# Binder design notebook: UPF0311 protein HNR25_004484

The target is UPF0311 protein HNR25_004484, from Actinomycetes.

Target sequence: MPLTLEYAFTVTVELGEPREVGTTYAGFRRVIPIAGGTVDGPALTGEVLPGGADWNLVRPDGAVHVWARYEIRSADGAVITVVNEGLADPAGPPGGGAARACPTHPVFEVPEGGPTWLNTAFFAGRLSLPTEPGDPVAVDVHRILAQ

Starting minibinder, 65 residues: MTKEERLADLRQRLRYAYAGYAVPNGLVPPESLTPEELEEEDAWYAESRALIEELKAEIAAVEAE

A model of the two together, with the target as the first chain:
């Protein structure tokens, strides 16, 4: 049986003004502040807390590496830390055009008393860029099921 | 809407708008794009920047009321 995906929730991410590092030995670095957002879905609701960022990198091979660390407060009040790592293929999607989405793998760390099922489930995310100026970045989070 | 509610709305829209600026070339390097795609990305970036400046100006105007 193949892996299956079960939609869990969407994280809508509000950003701040990027801090440009520029070209380093690792590639072109920007640090993109995370200033807030929402979490909405059948498995989790809450808000994105400010203070995190995406340590974004355009690698020398052209891949775009997303590495975001931030916190969510669930509706029940638990503070959950998130690391979301993704990679955009420099070739873009099949059929051409600019990539407007990439796969990610979010990892959660949930305190006792919160939605601790997140600690033992395994996830895939779809990070999508805005469809028009003024729309936010979104991450659609799915639980990966091997059964 | 109260002044405070208007400011909160404008500030949220500004935070959303930074997403367009933060990723101006999508998720691929520019050398992988056609000339037409590059032109579309340039227009998107220009529109995103203009939106950000407009929202900053609106916030400043409301703050001055």

All structures and binding outcomes in this document are computed predictions, not measured values.

## Trial 1: Y16Q + E47Q

The first trial changes Tyr16 on the binder's helix 1 to Gln and Glu47 on helix 2 to Gln. The modelled interaction gets weaker, so the starting design remains the running best. In that design, Tyr16 lies against the target's Thr12, Glu14 and Pro136, while Glu47 rests on the target's Pro133. With both mutations the model gives no reliable placement, so the new contacts cannot be read. Losing the aromatic ring at 16 may contribute, but the pair is not separated.

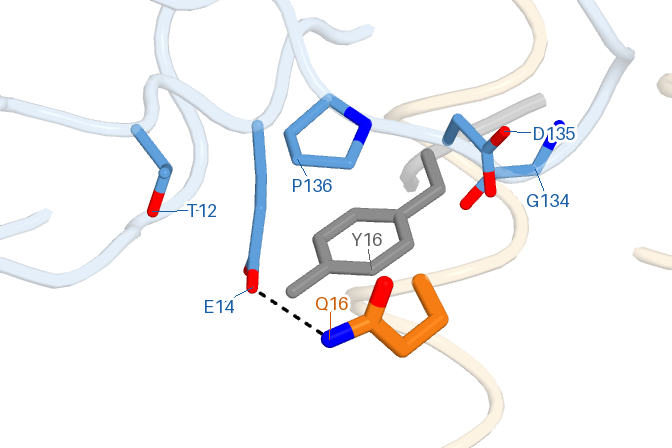
Close-up of Y16Q near the target's Thr12, Glu14 and Pro136, with the old side chain in gray, the new one in orange and the target's residues in blue. The close-ups each come from a single predicted structure, whose polar contacts are dashed; a bond that most other predictions lack is treated as absent in the text.

## Trial 2: R15L + A17M + L27F

Three mutations come together: Arg15 to Leu and Ala17 to Met on helix 1, and Leu27 to Phe in the loop between the helices. The modelled interaction weakens, and the starting design stays in place. There, Arg15 forms a salt bridge with the target's Glu14, packs against Ala35 and pairs backbone to backbone with Leu15. Ala17 only just reaches the target's Gly134. Leu27 sits among the target's Ala88, Ala99, Arg100, Ala101, Cys102 and Leu129. The variant's pose is too uncertain to show what replaces these contacts. Leu at 15 cannot form the salt bridge, which is one possible cost among the three changes.

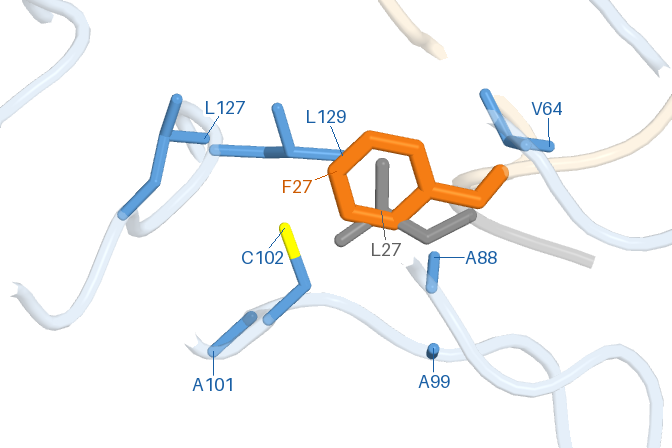
Close-up of L27F, with the target's Ala88, Ala99, Ala101, Cys102 and Leu129 among the residues drawn.

## Trial 3: A17N + V23E

Ala17 on helix 1 becomes Asn, and Val23 in the binder's loop becomes Glu. Together they make the modelled interaction weaker, and neither is kept. Val23 packs on the target's Leu129 in the running best, a greasy side chain meeting another; Ala17 makes only slight contact with the target's Gly134. The model does not place the variant with confidence. A charged Glu is probably a poor partner for Leu129, though the change at 17 could also be to blame.

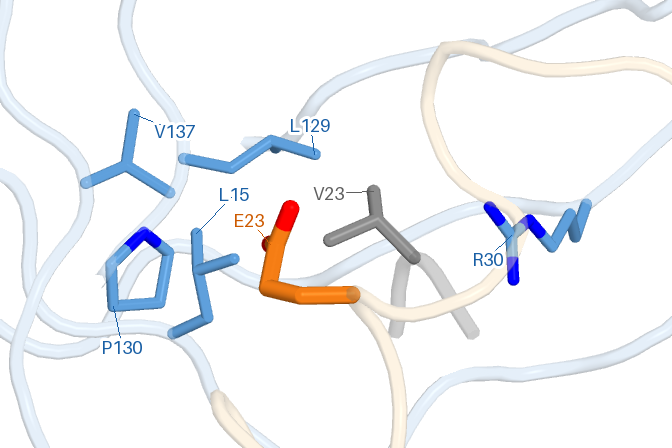
Close-up of V23E, with the target's Leu129, Pro130 and Arg30 among the residues drawn.

## Trial 4: Q12Y + L27N

Here Gln12 on helix 1 changes to Tyr and Leu27 in the loop changes to Asn. The outcome is again a weaker modelled interaction, leaving the starting design as the running best. Gln12 hydrogen-bonds to the target's Glu14, and Leu27 fills the largely nonpolar surroundings described in trial 2. No dependable pose emerges for the double mutant. Polar Asn probably suits those surroundings less well than Leu, but the trial cannot divide the loss between the two positions.

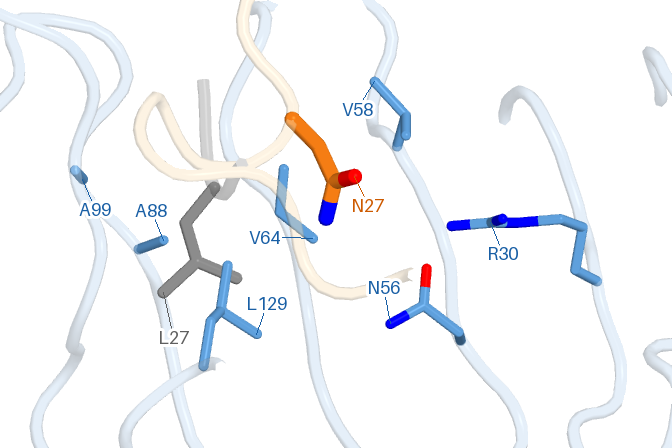
Close-up of L27N, laid onto the earlier design's pose, with the target's Val58, Val64, Ala88 and Leu129 among the residues drawn.

## Trial 5: Y16F + E47F

Tyr16 and Glu47 both become Phe. The modelled interaction gets weaker, and the running best does not change. This pair revisits the two positions of trial 1, where Tyr16 touches the target's Thr12, Glu14 and Pro136 and Glu47 touches its Pro133. Phe at 16 keeps the aromatic ring and drops only the hydroxyl, so the ring alone may not be enough there. That remains tentative, because E47F also swaps a charge for a bulky nonpolar group, and the model commits to no pose that would show the new contacts.

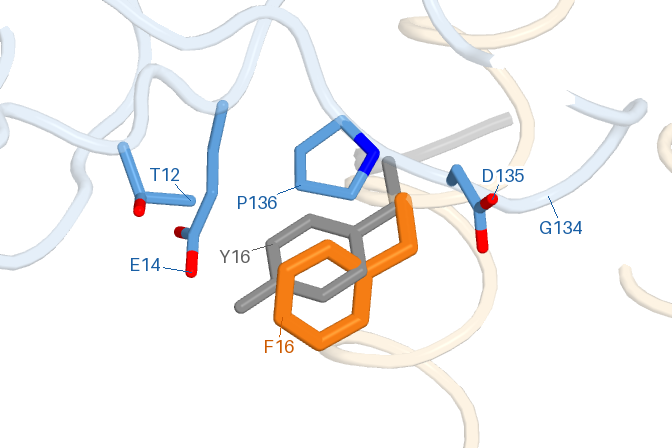
Close-up of Y16F, laid onto the earlier design's pose, with the target's Thr12, Glu14 and Pro136 among the residues drawn.

## Trial 6: Y18W + E47R

Tyr18 on helix 1 becomes Trp, and Glu47 on helix 2 becomes Arg. The modelled interaction gets stronger, and this double mutant becomes the running best. Tyr18 had packed on the target's Leu15, Gly16 and Glu17; Trp18 keeps all three and adds Pro18. Arg47 still packs on the target's Pro133 and now forms a salt bridge with Glu132. The likely reason is a larger aromatic surface at one position and opposite charges meeting at the other, with the share of each unknown.

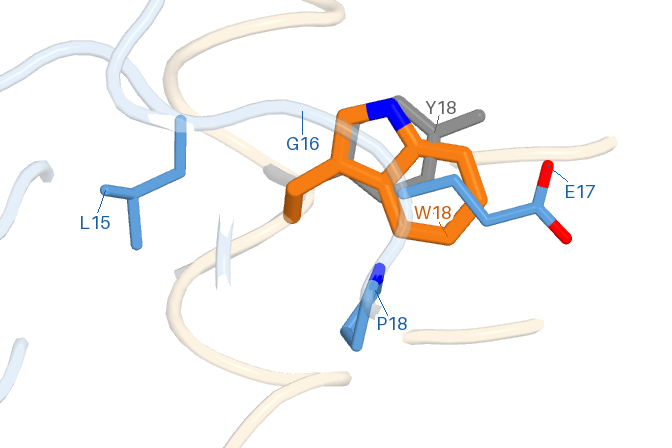
Close-up of Y18W, with the target's Leu15, Gly16, Glu17 and Pro18.

## Trial 7: W18R

A single mutation replaces the new Trp18 with Arg. The modelled interaction weakens, and Trp18 stays in the running best. Trp18 covers the target's Leu15, Gly16, Glu17 and Pro18. Arg could in principle attract the acidic Glu17, yet it has no aromatic surface to lay over the other residues, which may be why it falls short. The model offers no trustworthy pose for Arg18. Because only this position changes, the result shows a predicted preference for Trp over Arg, though not for Trp over the original Tyr.

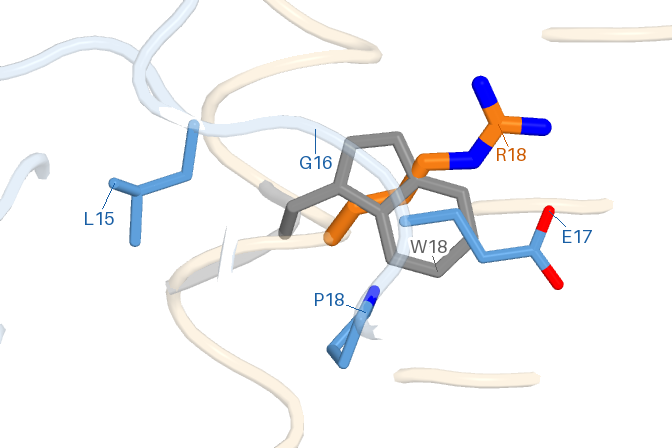
Close-up of W18R, laid onto the earlier design's pose, with the target's Leu15, Gly16, Glu17 and Pro18.

## Trial 8: G20M + W44Q

Gly20 on helix 1 becomes Met, and Trp44 on helix 2 becomes Gln. The modelled interaction gets much weaker, and the running best stands. Trp44 packs across a stretch of the target's loop, Pro130, Thr131, Glu132 and Pro133, whereas Gly20 barely meets Pro130. The variant's arrangement is left unresolved. Gln offers far less nonpolar surface than Trp to those prolines, a plausible source of the loss, but the extra bulk of Met at 20 may matter too.

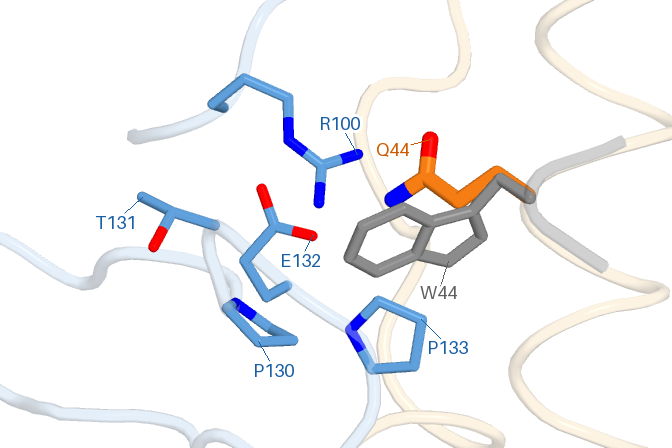
Close-up of W44Q, laid onto the earlier design's pose, with the target's Pro130, Thr131, Glu132 and Pro133 among the residues drawn.

## Trial 9: A19R

Ala19 on helix 1 changes to Arg, on its own. The modelled interaction becomes much weaker, so Ala19 is retained. This small residue packs on the target's Pro130 and Pro136. Arg is far larger and carries a charge, and there may be no room for it where Ala sits so close to two prolines. The model cannot say with confidence where Arg19 would go, so crowding is an inference rather than something seen.

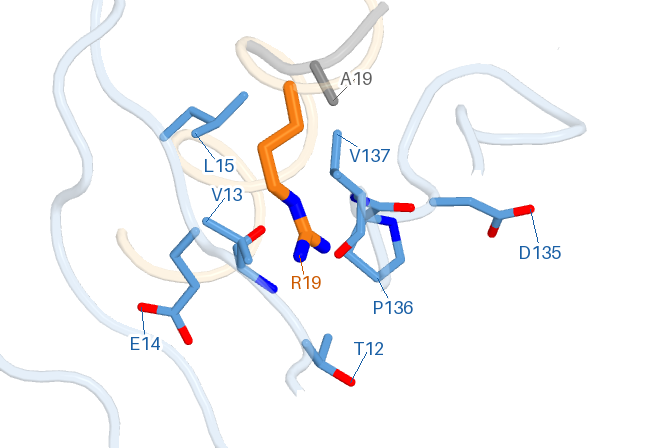
Close-up of A19R, laid onto the earlier design's pose, with the target's Thr12, Glu14, Asp135 and Pro136 among the residues drawn.

## Trial 10: Y16R + Y21R + W44F

Two tyrosines on helix 1, Tyr16 and Tyr21, become Arg, while Trp44 on helix 2 becomes Phe. The modelled interaction gets weaker, and none of the three is carried forward. Tyr16 lies on the target's Thr12, Glu14 and Pro136, Tyr21 brushes Pro18, and Trp44 packs on Pro130 through Pro133. The new pose is not reliable enough to compare. Two aromatic rings are lost and a third is made smaller, which may reduce the cover over the target's prolines; which change costs most stays open.

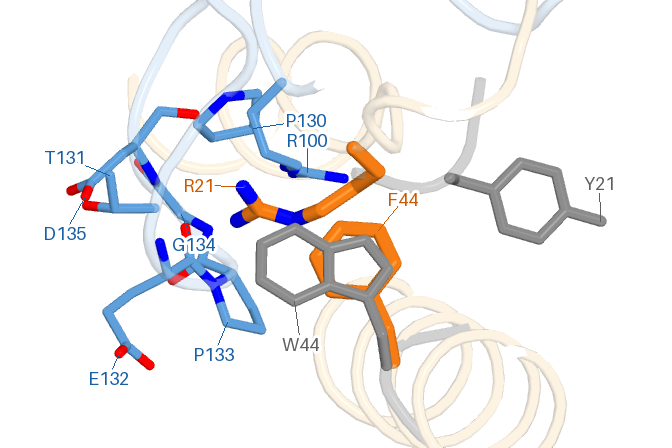
Close-up of W44F and Y21R, laid onto the earlier design's pose, with the target's Pro130, Thr131, Glu132 and Pro133 among the residues drawn.

## Trial 11: Y16N + A22Q + P24Y

Tyr16 on helix 1 changes to Asn, and in the loop Ala22 changes to Gln and Pro24 to Tyr. The modelled interaction is weaker, and the running best is unchanged. Besides Tyr16's contacts with the target's Thr12, Glu14 and Pro136, this trial disturbs Ala22, which packs on Pro18 and Ile32 and whose backbone hydrogen-bonds to Arg30. Pro24 comes only lightly against Arg30. The predicted pose is uncertain once more. Asn is small and lacks a ring, so it probably covers less than Tyr16 did, but the loop changes may share the blame.

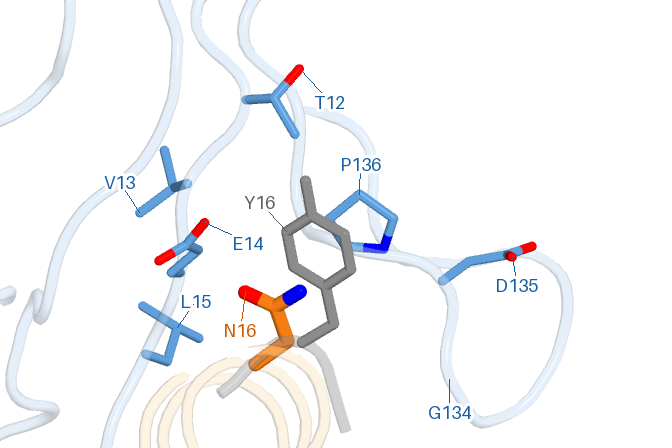
Close-up of Y16N, laid onto the earlier design's pose, with the target's Thr12, Glu14 and Pro136 among the residues drawn.

## Trial 12: Q12E + L51V

Gln12 on helix 1 becomes Glu, and Leu51 on helix 2 becomes Val. The modelled interaction gets much weaker, and both original residues stay. Gln12 hydrogen-bonds to the target's Glu14, while Leu51 packs on its Pro133. A Glu at 12 would bring a negative charge toward another negative charge, so repulsion is a reasonable suspicion. Val is also smaller than Leu, however, and without a confident pose or a single-mutation test the two effects cannot be told apart.

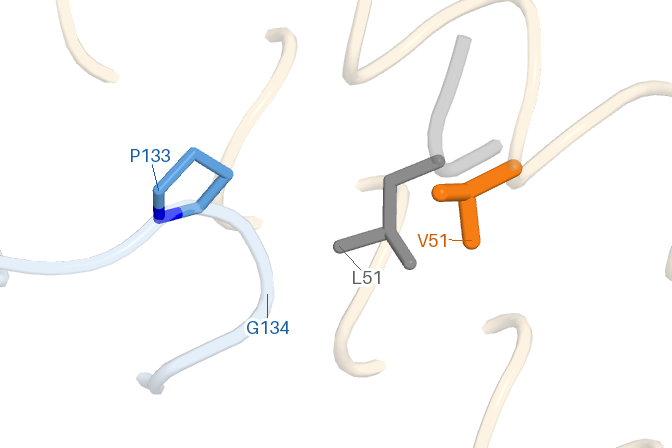
Close-up of L51V, with the target's Pro133 and Gly134.

## Trial 13: R15H + V23M + P29R

Arg15 on helix 1 becomes His, and in the loop Val23 becomes Met and Pro29 becomes Arg. The modelled interaction gets stronger, and all three mutations enter the running best. His15 gives up the salt bridge with the target's Glu14 but still packs on Glu14 and Ala35. It keeps the backbone pairing with Leu15, and its side chain adds packing on Leu15 and a hydrogen bond to that residue's backbone. Met23 remains on Leu129. Arg29 has no steady contact, where Pro29 had touched Gly62 and Pro90. Elsewhere, Gln12 now packs on Glu14. The new contacts at 15 may outweigh the lost salt bridge, but the gain belongs to the three together.

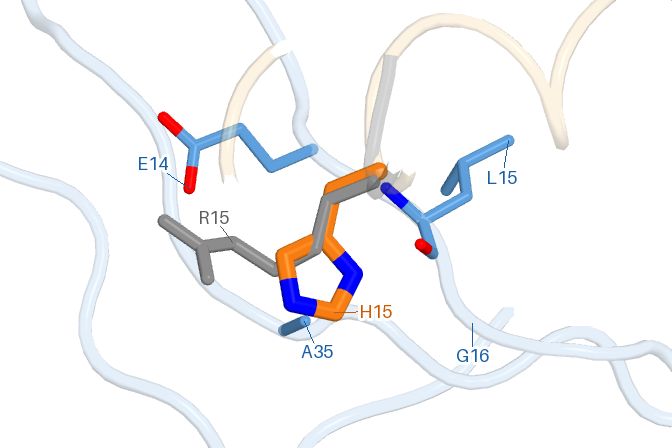
Close-up of R15H, with the target's Glu14, Leu15, Gly16 and Ala35.

## Trial 14: N25K

Asn25, in the binder's loop, becomes Lys. The modelled interaction gets much stronger, and N25K joins the running best. The contacts of the residue itself do not explain this: Asn25 barely reached the target's Ala98, and Lys25 holds no steady contact at all. What changes is the pose. Tyr21's backbone now hydrogen-bonds to the target's Arg30, Pro24 packs on Arg30, and Leu27 packs on Val58, while Ala22 loses its packing on Ile32. The benefit may therefore come through the shifted pose, though why Lys would cause the shift is unclear.

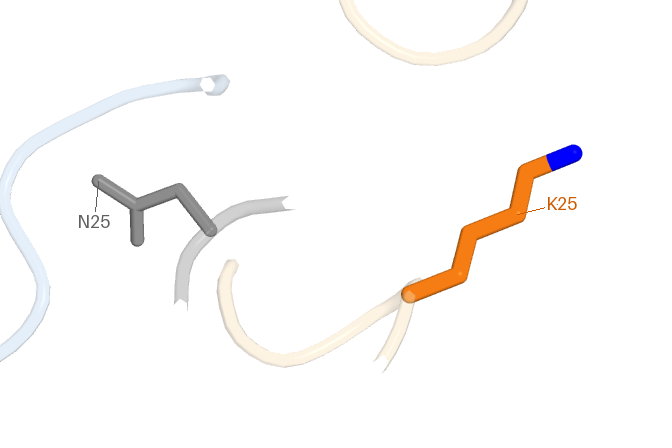
Close-up of N25K, with the old binder laid onto the new pose and no target residue close enough to be drawn.

## Trial 15: E41S

Glu41 on helix 2 becomes Ser. The modelled interaction gets much weaker, and Glu41 is kept. Glu41 packs on the target's Pro93, whereas the shorter Ser41 makes no steady contact. The pose shifts as well: Leu27 loses Val58, Val28 loses Gly92, and Glu37 loses Pro93. The shorter side chain probably gives up useful contact at Pro93, and losses elsewhere accompany it.

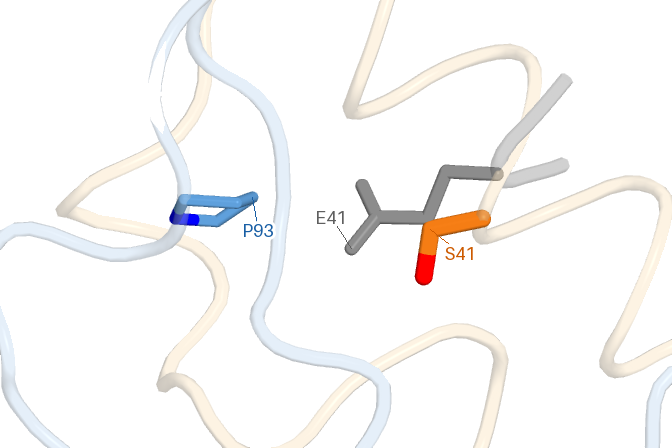
Close-up of E41S, with the target's Pro93.

## Trial 16: A17G

Ala17 on helix 1 becomes Gly. The modelled interaction gets much weaker, so the running best keeps Ala17. The direct contact hardly differs, since both residues only graze the target's Gly134. The losses lie elsewhere: Leu27 no longer packs on Pro90, Val28 on Gly92, or Glu37 on Pro93. Gly favors a helix less than Ala does, so a less settled helix 1 is one possible cause, though the contacts do not prove it.

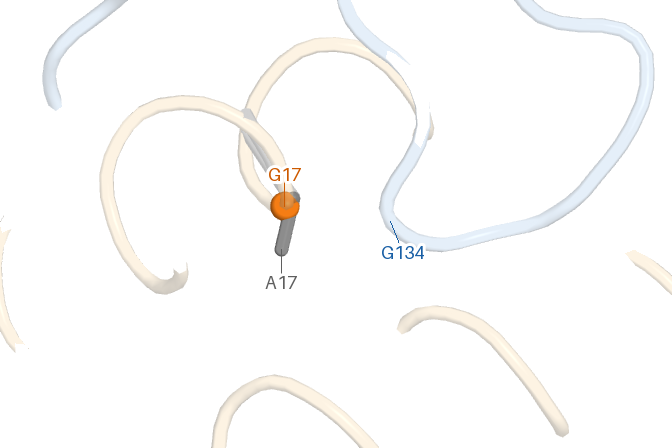
Close-up of A17G, with the target's Gly134.

## The best design

The best design is the one reached in trial 14. It carries R15H, Y18W, V23M, N25K, P29R and E47R, and its modelled interaction is much stronger than that of the starting design.

Final sequence: MTKEERLADLRQRLHYAWAGYAMPKGLVRPESLTPEELEEEDAWYARSRALIEELKAEIAAVEAE

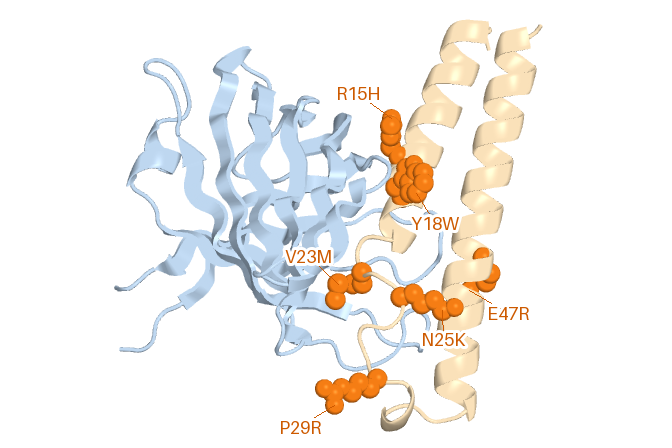
The whole final complex, with the target in pale blue, the binder in pale orange and the side chains that differ from the start as orange spheres.

## What this target wants from a binder

The predictions favor a helix 1 that lies along the target's Thr12 to Pro18 and a helix 2 that covers its proline-rich loops, with the binder's loop between them near Arg30, Val58 and Leu129.

On helix 1, position 18 favors a broad aromatic: Trp does better than Arg in a direct computed comparison. Position 16 appears to favor Tyr, as Gln, Phe, Arg and Asn all came with weaker predictions, though always alongside other mutations. Position 19 favors a small residue; Arg there is predicted to be costly by itself. Position 17 favors Ala over Gly, despite its slight contact. Position 15 accepts His in a successful combination, and position 12 seems best left as Gln beside the target's Glu14.

In the loop, nonpolar residues at 23 and 27 suit their surroundings. Met23 belongs to a successful set, while Glu23, Asn27 and even Phe27 appear in weaker ones. Lys25 is strongly favored over Asn in a single-mutation trial, but through a shift in pose rather than a contact of its own.

On helix 2, Trp44 offers a wide surface to Pro94, Gly95 and Pro130 through Pro133, and both replacements tried came in weaker combinations. Arg47 can pair with the acidic Glu132, Leu51 packs on Pro133, and Glu41 is clearly preferred to Ser beside Pro93.

What the predictions advise against is bulk at 19, loss of aromatic surface at 18 and a shortened side chain at 41. More tentatively, they also disfavor an added negative charge near Glu14 and polar or charged groups facing the nonpolar patches around Leu129.